Side-chain changes in a nanobody designed against a TIGR02453 family protein

The site on this TIGR02453 family protein from Eubacteriales posed a mixed chemical problem. Aromatic side chains lay among glutamates and loop arginines, so a binder had to cover nonpolar surface while accommodating charges of both signs. All structures and outcomes described here were predicted by a model, and none was measured in an experiment.

Target sequence: MFEGFSGATVDFMWGIRFNNEKSWFEAHKEEYLTHFQRPMKALANEVYDRFLDKHPDLDLVCKVSRIYRDARRLFGRGPYKDHLWLSLVRPHVEPGSEPVFWFELEPEGWSCGMGFWMAPAVTMAKLRARMDRDPKPMEQLARRLNKQDQFILEGEDYKRPKAAPSPLLQPWYSKKSFALSHSAPHQELLWSHDLADTLVDSFEFLLPYYQYILSLSGDPDPRQA

Starting nanobody sequence: EVQLLESGGGEVQPGGSLRLSCAASGFTVKNSYTSWYRQAPGKQREWVSTIRQNGVAFYAESVKGRFTISRDNAKNTLYLQMSSLRAEDTAVYYCATQPRTPGWGPDDPPMYWGQGTLVTVKP

Folding the sequences together gives this model.
């Protein structure tokens, strides 16, 4: 059962960021396991189980990131990440082809949400075509998002975005890729079980957006004549 | 190529104010995870503040309420407004950035650093 992260979690993350070498990591490995890795696995398992209990028809698996960097992508840094995440994803799909649900803990704060690392261009083209053909469902989702302040639409815009069917849809229409995200500093929520409750509620709120995006897979590719 | 150029450092009396700037090129500050760090002589570099892609700002406890991080997306520039300055704020201040993808993605891009600007708070 997830009981919370702690100040020792944060201390470890800053420590490994500025002392990113094997000798330091091995000397602090028990702090890593006790205050970071095991709590992250516990959180992931609880959130996954509770979310899937409510939605048994979703074909999701739970992944927790490893602390080790890919040796081919060090870019002059040490061999360890200074942040970890959990994600809920569909198995057996091309990586990056579908949105994911995530929670990420990093030295500066934390985030959670749903979306793409980098959305396929075809998916964004299908989304825009759907908005052109039938704007009402996405307008309802956009209004729902705009009525709250926990999650925001983020992502890089096209340099010259085309005009959306309505002003309400323009932020979505302009995106090359997107995520709906919540970000916060390290505060009391992280230190208790309440974080698990918050993540389940967050993923529940985001589920209609996730399902709408998945529904695009059956649409024709609008870039073909 | 990513380049970061800090400016605005100088000498100031205790209780005074300074505004640091970090002009960025080779990336867009709006799409990046951008921070200020500082390093006093003989001490380890320490984190001061971060602004995320979505505009949410975070602060170290030692500067909370006195420092404000902000950005101007049109000028591609990051700022640190420092007020109520104390002797212990004396340090070289560094701008740093990571062109950020979400950590749960396949990419883990490097962090880039500026050369620093000196802030001296005189006794």
């Amino acid at each position: 059962m997830f009981e919370g992260f702690s100040g020792a979690t944060v201390d470890f993350m800053w420590g490994i960021r500025f002392n990113n070498e094997k000798s330091w990591f091995e000397a602090h490995k028990e702090e890593y396991l006790t205050h970071f890795q095991r709590p992250m696995k516990a959180l992931a398992n609880e959130v996954y189980d509770r979310f899937l209990d409510k939605h048994p028809d979703l074909d999701l698996v739970c992944k927790v990131s490893r602390i080790y960097r890919d040796a081919r992508r060090l870019f002059g840094r040490g061999p360890y990440k200074d942040h970890l995440w959990l994600s809920l994803v569909r198995p057996h799909v091309e990586p990056g082809s579908e949105p994911v649900f995530w929670f990420e803990l990093e030295p500066e704060g934390w985030s959670c949400g749903m979306g793409f690392w980098m959305a396929p261009a075809v998916t964004m083209a299908k989304l825009r075509a759907r908005m052109d053909r039938d704007p009402k469902p996405m307008e309802q989702l956009a209004r729902r998002l705009n009525k709250q302040d926990q999650f925001i639409l983020e992502g890089e815009d096209y340099k010259r975005p085309k005009a959306a069917p309505s002003p309400l849809l323009q932020p979505w229409y302009s995106k090359k890729s997107f995520a709906l995200s919540h970000s916060a500093p390290h505060q009391e929520l992280l230190w208790s079980h309440d974080l698990a409750d918050t993540l389940v509620d967050s993923f529940e709120f985001l589920l209609p957006y996730y399902q709408y995006i998945l529904s695009l897979s059956g649409d024709p590719d609008p870039r073909q004549a | 190529e990513v380049q970061l150029l800090e400016s605005g450092g100088g000498e100031v009396q205790p209780g005074g104010s300074l505004r640091l700037s970090c002009a960025a090129s080779g990336f867009t500050v709006k799409n990046s995870y951008t921070s200020w760090y500082r390093q006093a002589p003989g001490k380890q570099r320490e984190w001061v503040s971060t602004i995320r892609q979505n505009g949410v700002a975070f602060y170290a406890e030692s500067v909370k309420g006195r420092f404000t991080i902000s950005r101007d997306n049109a000028k591609n520039t990051l700022y640190l407004q420092m007020s109520s300055l104390r002797a212990e704020d004396t340090a070289v201040y560094y701008c740093a950035t990571q062109p950020r993808t979400p950590g749960w993605g396949p990419d883990d891009p490097p962090m880039y650093w500026g050369q620093g600007t000196l802030v001296t708070v005189k006794p």

Residues were numbered sequentially along each chain, without an antibody scheme. Every change was made in the nanobody, and each variant was compared with its parent sequence, the best design up to that point.

1. R52E with N54D, both in CDR2, was predicted to be strongly deleterious. In the parent, binder R52 formed a salt bridge with target E106, while binder N54 touched target I152 and hydrogen-bonded to target S183. The variant could not be placed reliably on the target. Repulsion between the new carboxylates and an acidic surface was a plausible cause, although neither change was tested alone.

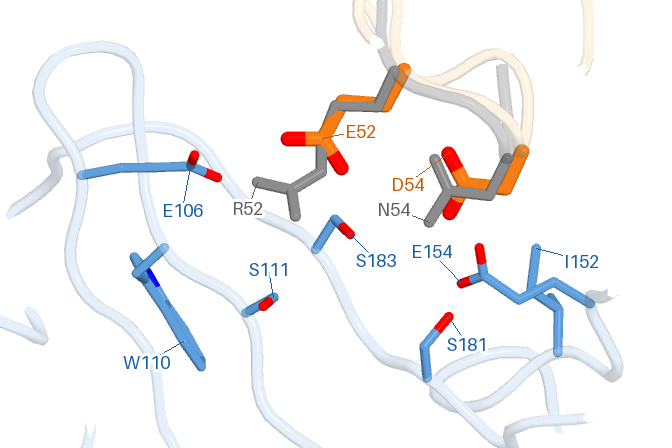
R52E and N54D overlaid on the parent pose near target E106, I152, E154 and S183, with old side chains gray, new ones orange and target residues blue. In every panel, a dashed line is a polar contact in that particular model; some don't hold up in repeat predictions, and the text doesn't count them.

2. W104Y, in CDR3, was predicted to be damaging. The tryptophan had nestled among target W85, V100, W102, G115, F116 and W117, and the position of the variant was uncertain. A smaller ring bearing a polar hydroxyl may have suited this hydrophobic pocket less well.

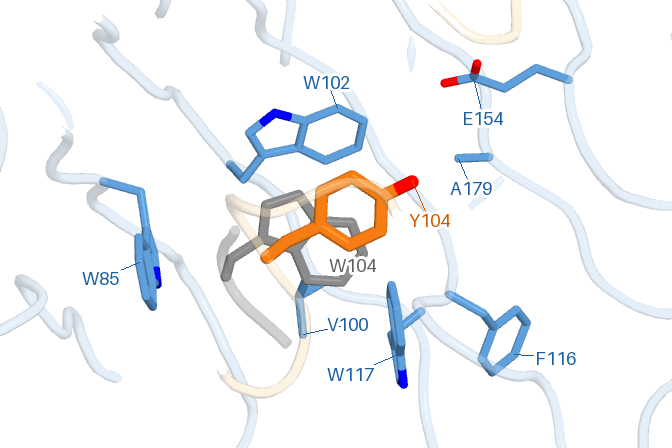
W104Y among target W85, V100, W102, F116 and W117.

3. W104L with D108S, both in CDR3, was predicted to be neutral, and the parent sequence was retained. Leucine still reached target V100, W102, F116 and W117. Serine kept a backbone hydrogen bond to target R77 but gave up the salt bridges to target R69 and R77, and binder D107 lost its own to target R73. New contacts may have compensated, including a salt bridge from binder R100 to target E106 and a backbone hydrogen bond from binder G103 to target W85.

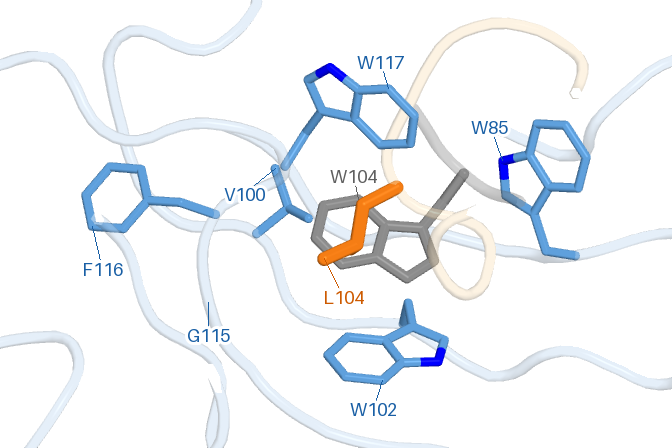
W104L among target W85, V100, W102, F116 and W117.

4. Y33F in CDR1 with P110Y in CDR3 made binding less likely, by the model. Without its hydroxyl, binder position 33 no longer hydrogen-bonded to target E106 and E108, although the ring stayed against the latter. Binder Y110 preserved the contact with target F75, but the salt bridge from binder D108 to target R77 disappeared. Either change could have contributed.

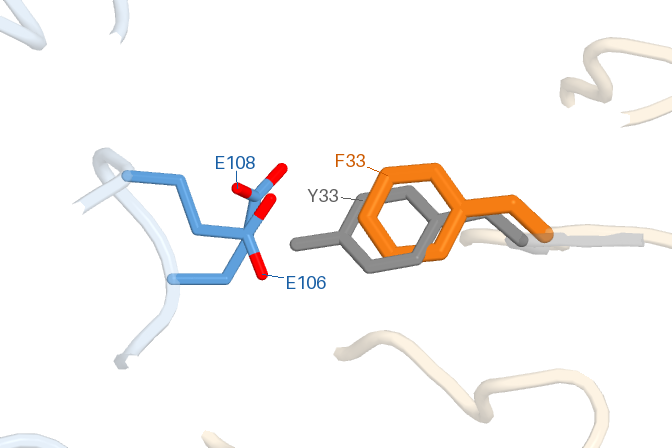
Y33F beside target E106 and E108.

5. P110Y alone was predicted to be deleterious. Tyrosine kept the proline's contact with target F75, hydrogen-bonded to its backbone and reached target G76 and R77. Despite other gains nearby, binder D108 lost its salt bridge to target R77, and binder D107 parted from target W117. The added contacts apparently did not repay the loss of a proline that may have held CDR3 in shape.

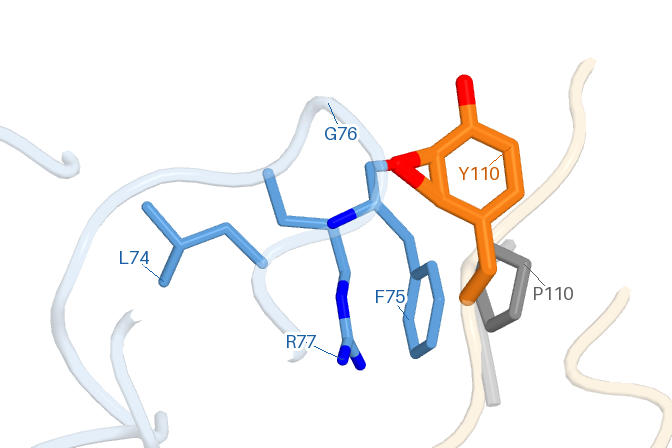
P110Y beside target L74, F75, G76 and R77.

6. F58L, in CDR2, was predicted to be beneficial, and this variant became the parent sequence. Phenylalanine had rested against target E108, A184 and P185, whereas leucine touched only E108 and P185. A smaller aliphatic side chain may have fitted more easily, but the contacts alone did not explain the gain.

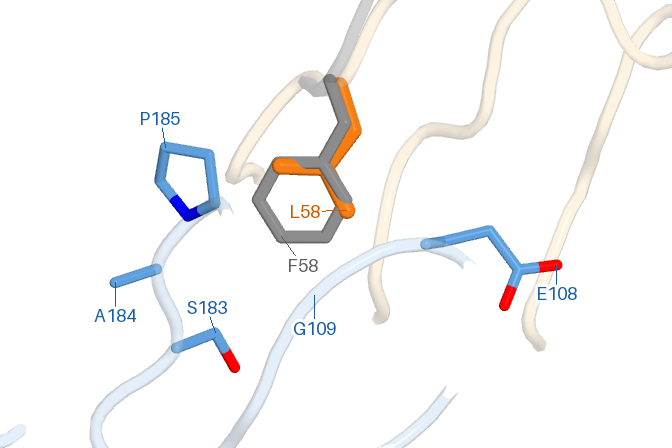
F58L near target E108, A184 and P185.

7. R52H in CDR2 with G105L in CDR3 was predicted to be severely damaging. Binder R52 had paired with target E106 and lain against target W110 and S183, while binder G105 only grazed target W117. No dependable complex emerged. Histidine, being shorter and mostly uncharged, would replace that ion pair poorly, but its effect could not be separated from that of the leucine.

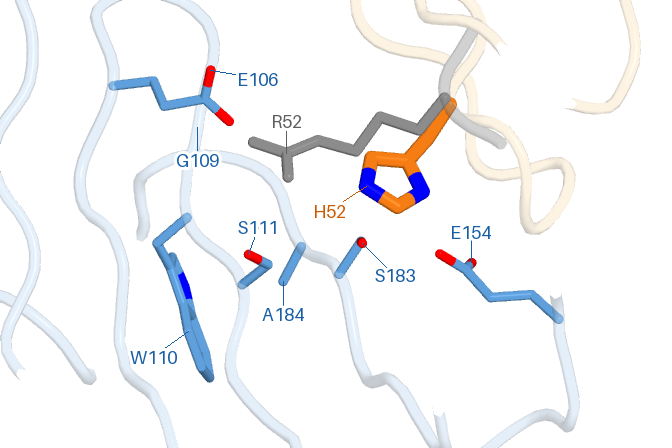
R52H overlaid on the parent pose near target E106, W110 and S183.

8. P110W made the nanobody far less likely to bind, by the model. Proline had sat against target F75, and the variant had no trustworthy placement. As with tyrosine, a bulky ring and a less constrained backbone may have disturbed this end of CDR3.

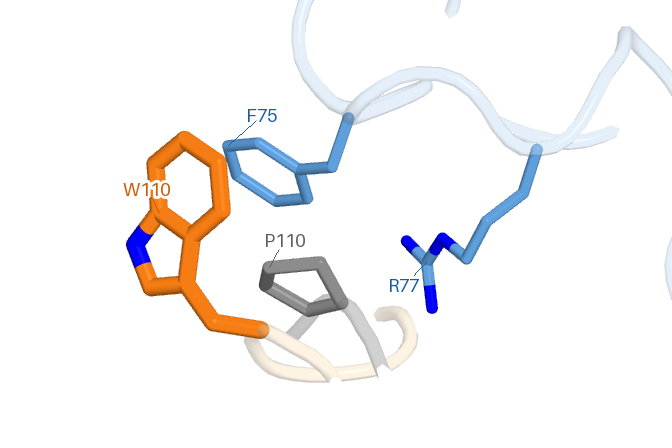
P110W beside target F75 and R77.

9. R100I, in CDR3, was predicted to be highly deleterious. The arginine had no persistent target contact in the parent, yet the model could not settle on a binding mode without it. Direct contacts did not account for this, and a role in loop conformation or overall charge was only a possibility.

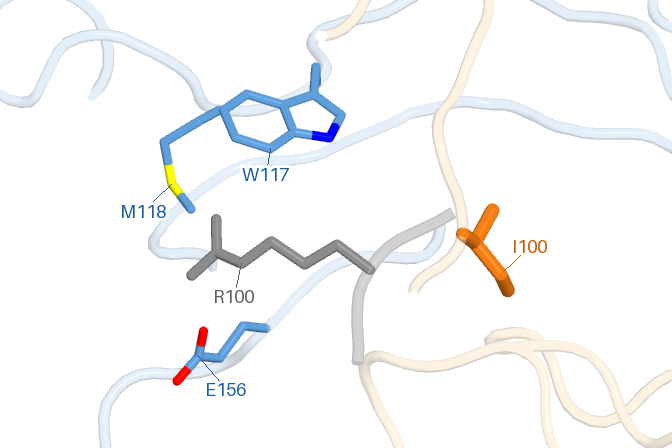
R100I with target W117, M118 and E156.

10. N54T in CDR2 with P110V in CDR3 was predicted to be very damaging. Binder N54 had touched target I152 and hydrogen-bonded with target E154 and S183, and binder P110 had met target F75. The variant's orientation remained unresolved. Both new residues were beta-branched, and either might have strained its loop.

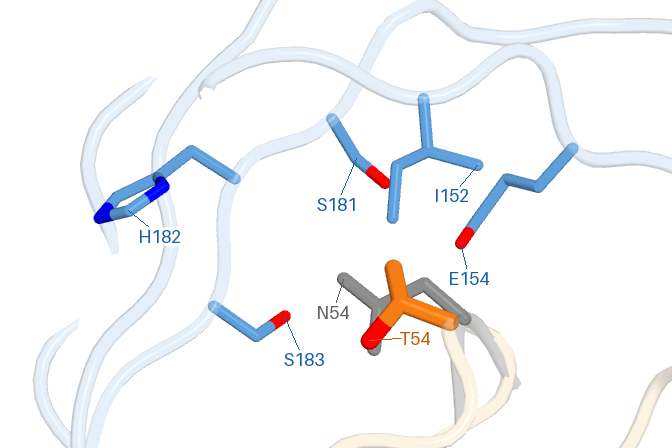
N54T overlaid on the parent pose near target I152, E154, S181 and S183.

11. P102F, in CDR3, was predicted to be advantageous and was carried forward with F58L. Proline had made only glancing contact with target W117, whereas phenylalanine lay against target F116, W117, E154 and A179. The ring probably covered surface that had been left open, extending the hydrophobic contact around binder W104.

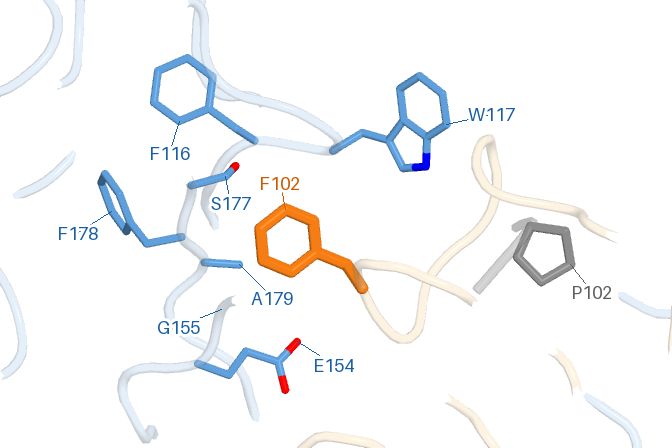
P102F, with the earlier binder overlaid on the new pose, near target F116, W117, E154 and A179.

12. P106V, in CDR3, lowered the modelled likelihood of binding. Valine touched target W117 as proline had, and binder P110 gained a contact with target R77. However, binder N31, F102 and D107 lost contact with target E156, A179 and W117, respectively. These scattered losses suggested that the proline helped to position the loop.

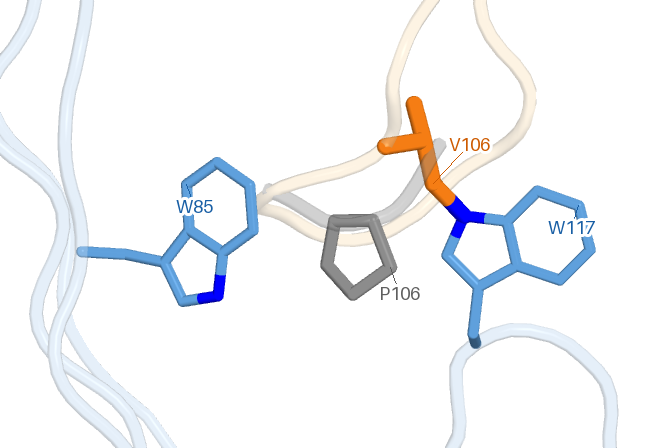
P106V beside target W85 and W117.

13. N54S with P110Q was predicted to be deleterious. In this parent, binder N54 touched target I152 and E154 and hydrogen-bonded to target S181 and S183, whereas the shorter serine engaged only E154. Binder Q110 stayed against target F75. The cost could have come from losing the amide's reach, the proline's rigidity or both.

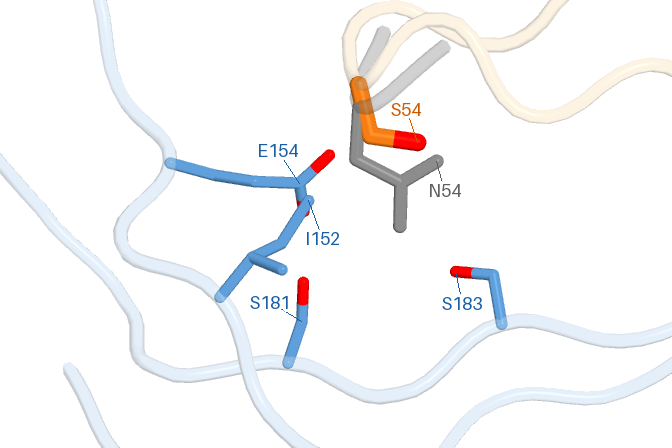
N54S near target I152, E154, S181 and S183.

14. G105L alone was predicted to be strongly damaging. Glycine had scarcely reached target W85, and leucine made contact with target W117, so lost packing at this position offered no explanation. The turn beside binder W104 may have required glycine's small size or backbone freedom. This change might therefore have sufficed to cause the outcome of variant 7.

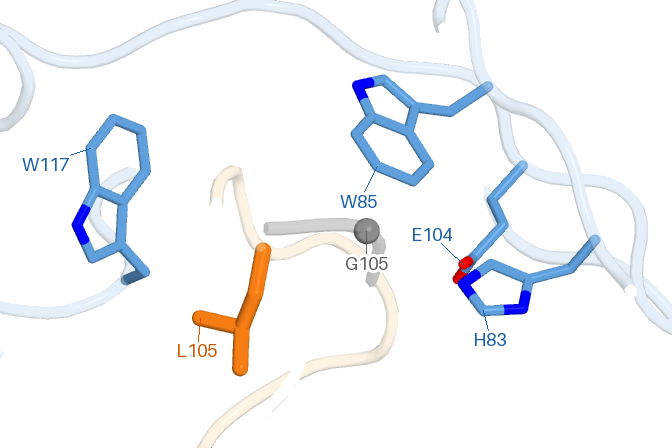
G105L among target H83, W85, E104 and W117.

15. T50Y with L58W, both in CDR2, made binding much less likely, by the model. Binder T50 had only brushed target E108, and binder L58 had rested on target E108 and P185. The variant yielded no credible arrangement with the target. Two large rings may have overcrowded this region, although their separate effects were unknown.

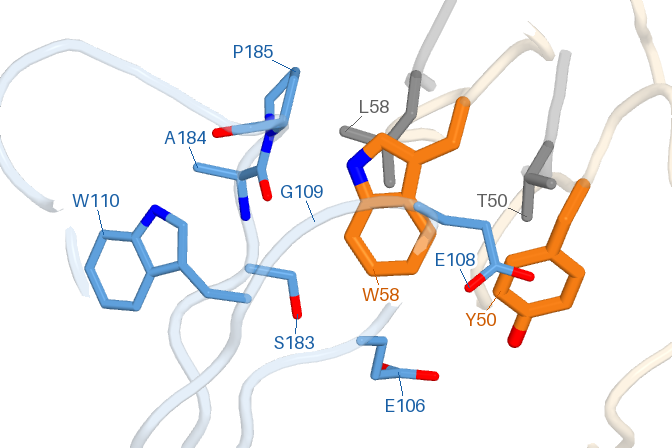
T50Y and L58W near target E106, E108, A184 and P185.

16. Y33S in CDR1 with R52K in CDR2 was predicted to be beneficial, and both changes were kept. Serine gave up the tyrosine's hydrogen bond and packing with target E106 and found no lasting partner. Lysine preserved the salt bridge to target E106 but not the arginine's hydrogen bonds to target W110 and S183, while binder L58 gained contact with target A184. Reduced crowding around the ion pair was conceivable, but the contacts did not clearly explain the gain, and neither change could be credited alone.

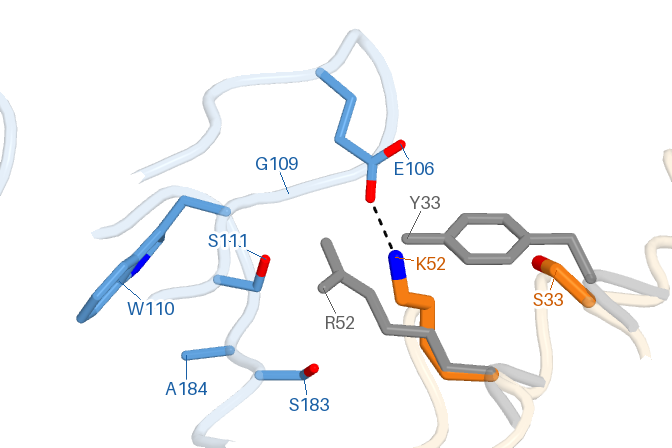
Y33S and R52K near target E106, W110, S183 and A184.

Variant 16 was the best design overall. It carried Y33S, R52K, F58L and P102F, had a confidently modelled interface and was predicted to be far more likely to bind than the starting nanobody.

Final nanobody sequence: EVQLLESGGGEVQPGGSLRLSCAASGFTVKNSSTSWYRQAPGKQREWVSTIKQNGVALYAESVKGRFTISRDNAKNTLYLQMSSLRAEDTAVYYCATQPRTFGWGPDDPPMYWGQGTLVTVKP

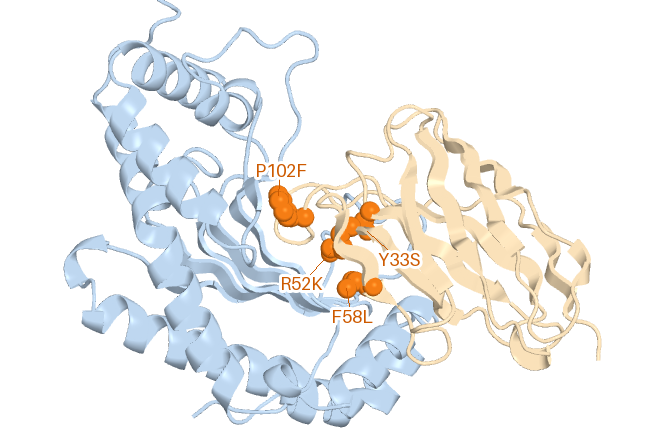
The whole final complex, with the target pale blue, the binder pale orange and side chains that differ from the start shown as orange spheres.

Taken together, the predictions favored a hydrophobic CDR3 tip against the aromatic patch around target W117, with phenylalanine at binder position 102 and tryptophan at 104. Leucine at 104 was tolerated alongside D108S. In CDR2 they favored a positive charge at 52 facing target E106, with lysine preferred when paired with serine at 33. They also favored asparagine at 54 for hydrogen bonds to target E154, S181 and S183, and a medium-sized aliphatic residue at 58 against target P185. In the final model, binder D108 paired with target R69 and R77, and the unvaried framework residues Y37 and W47 met the target helix bearing W14, R17 and F18.

The predictions also favored keeping binder R100, G105, P106 and P110, probably in part for loop shape, even where a replacement made more contacts. They disfavored tyrosine at binder position 104, paired acidic residues at 52 and 54, and paired bulky aromatics at 50 and 58.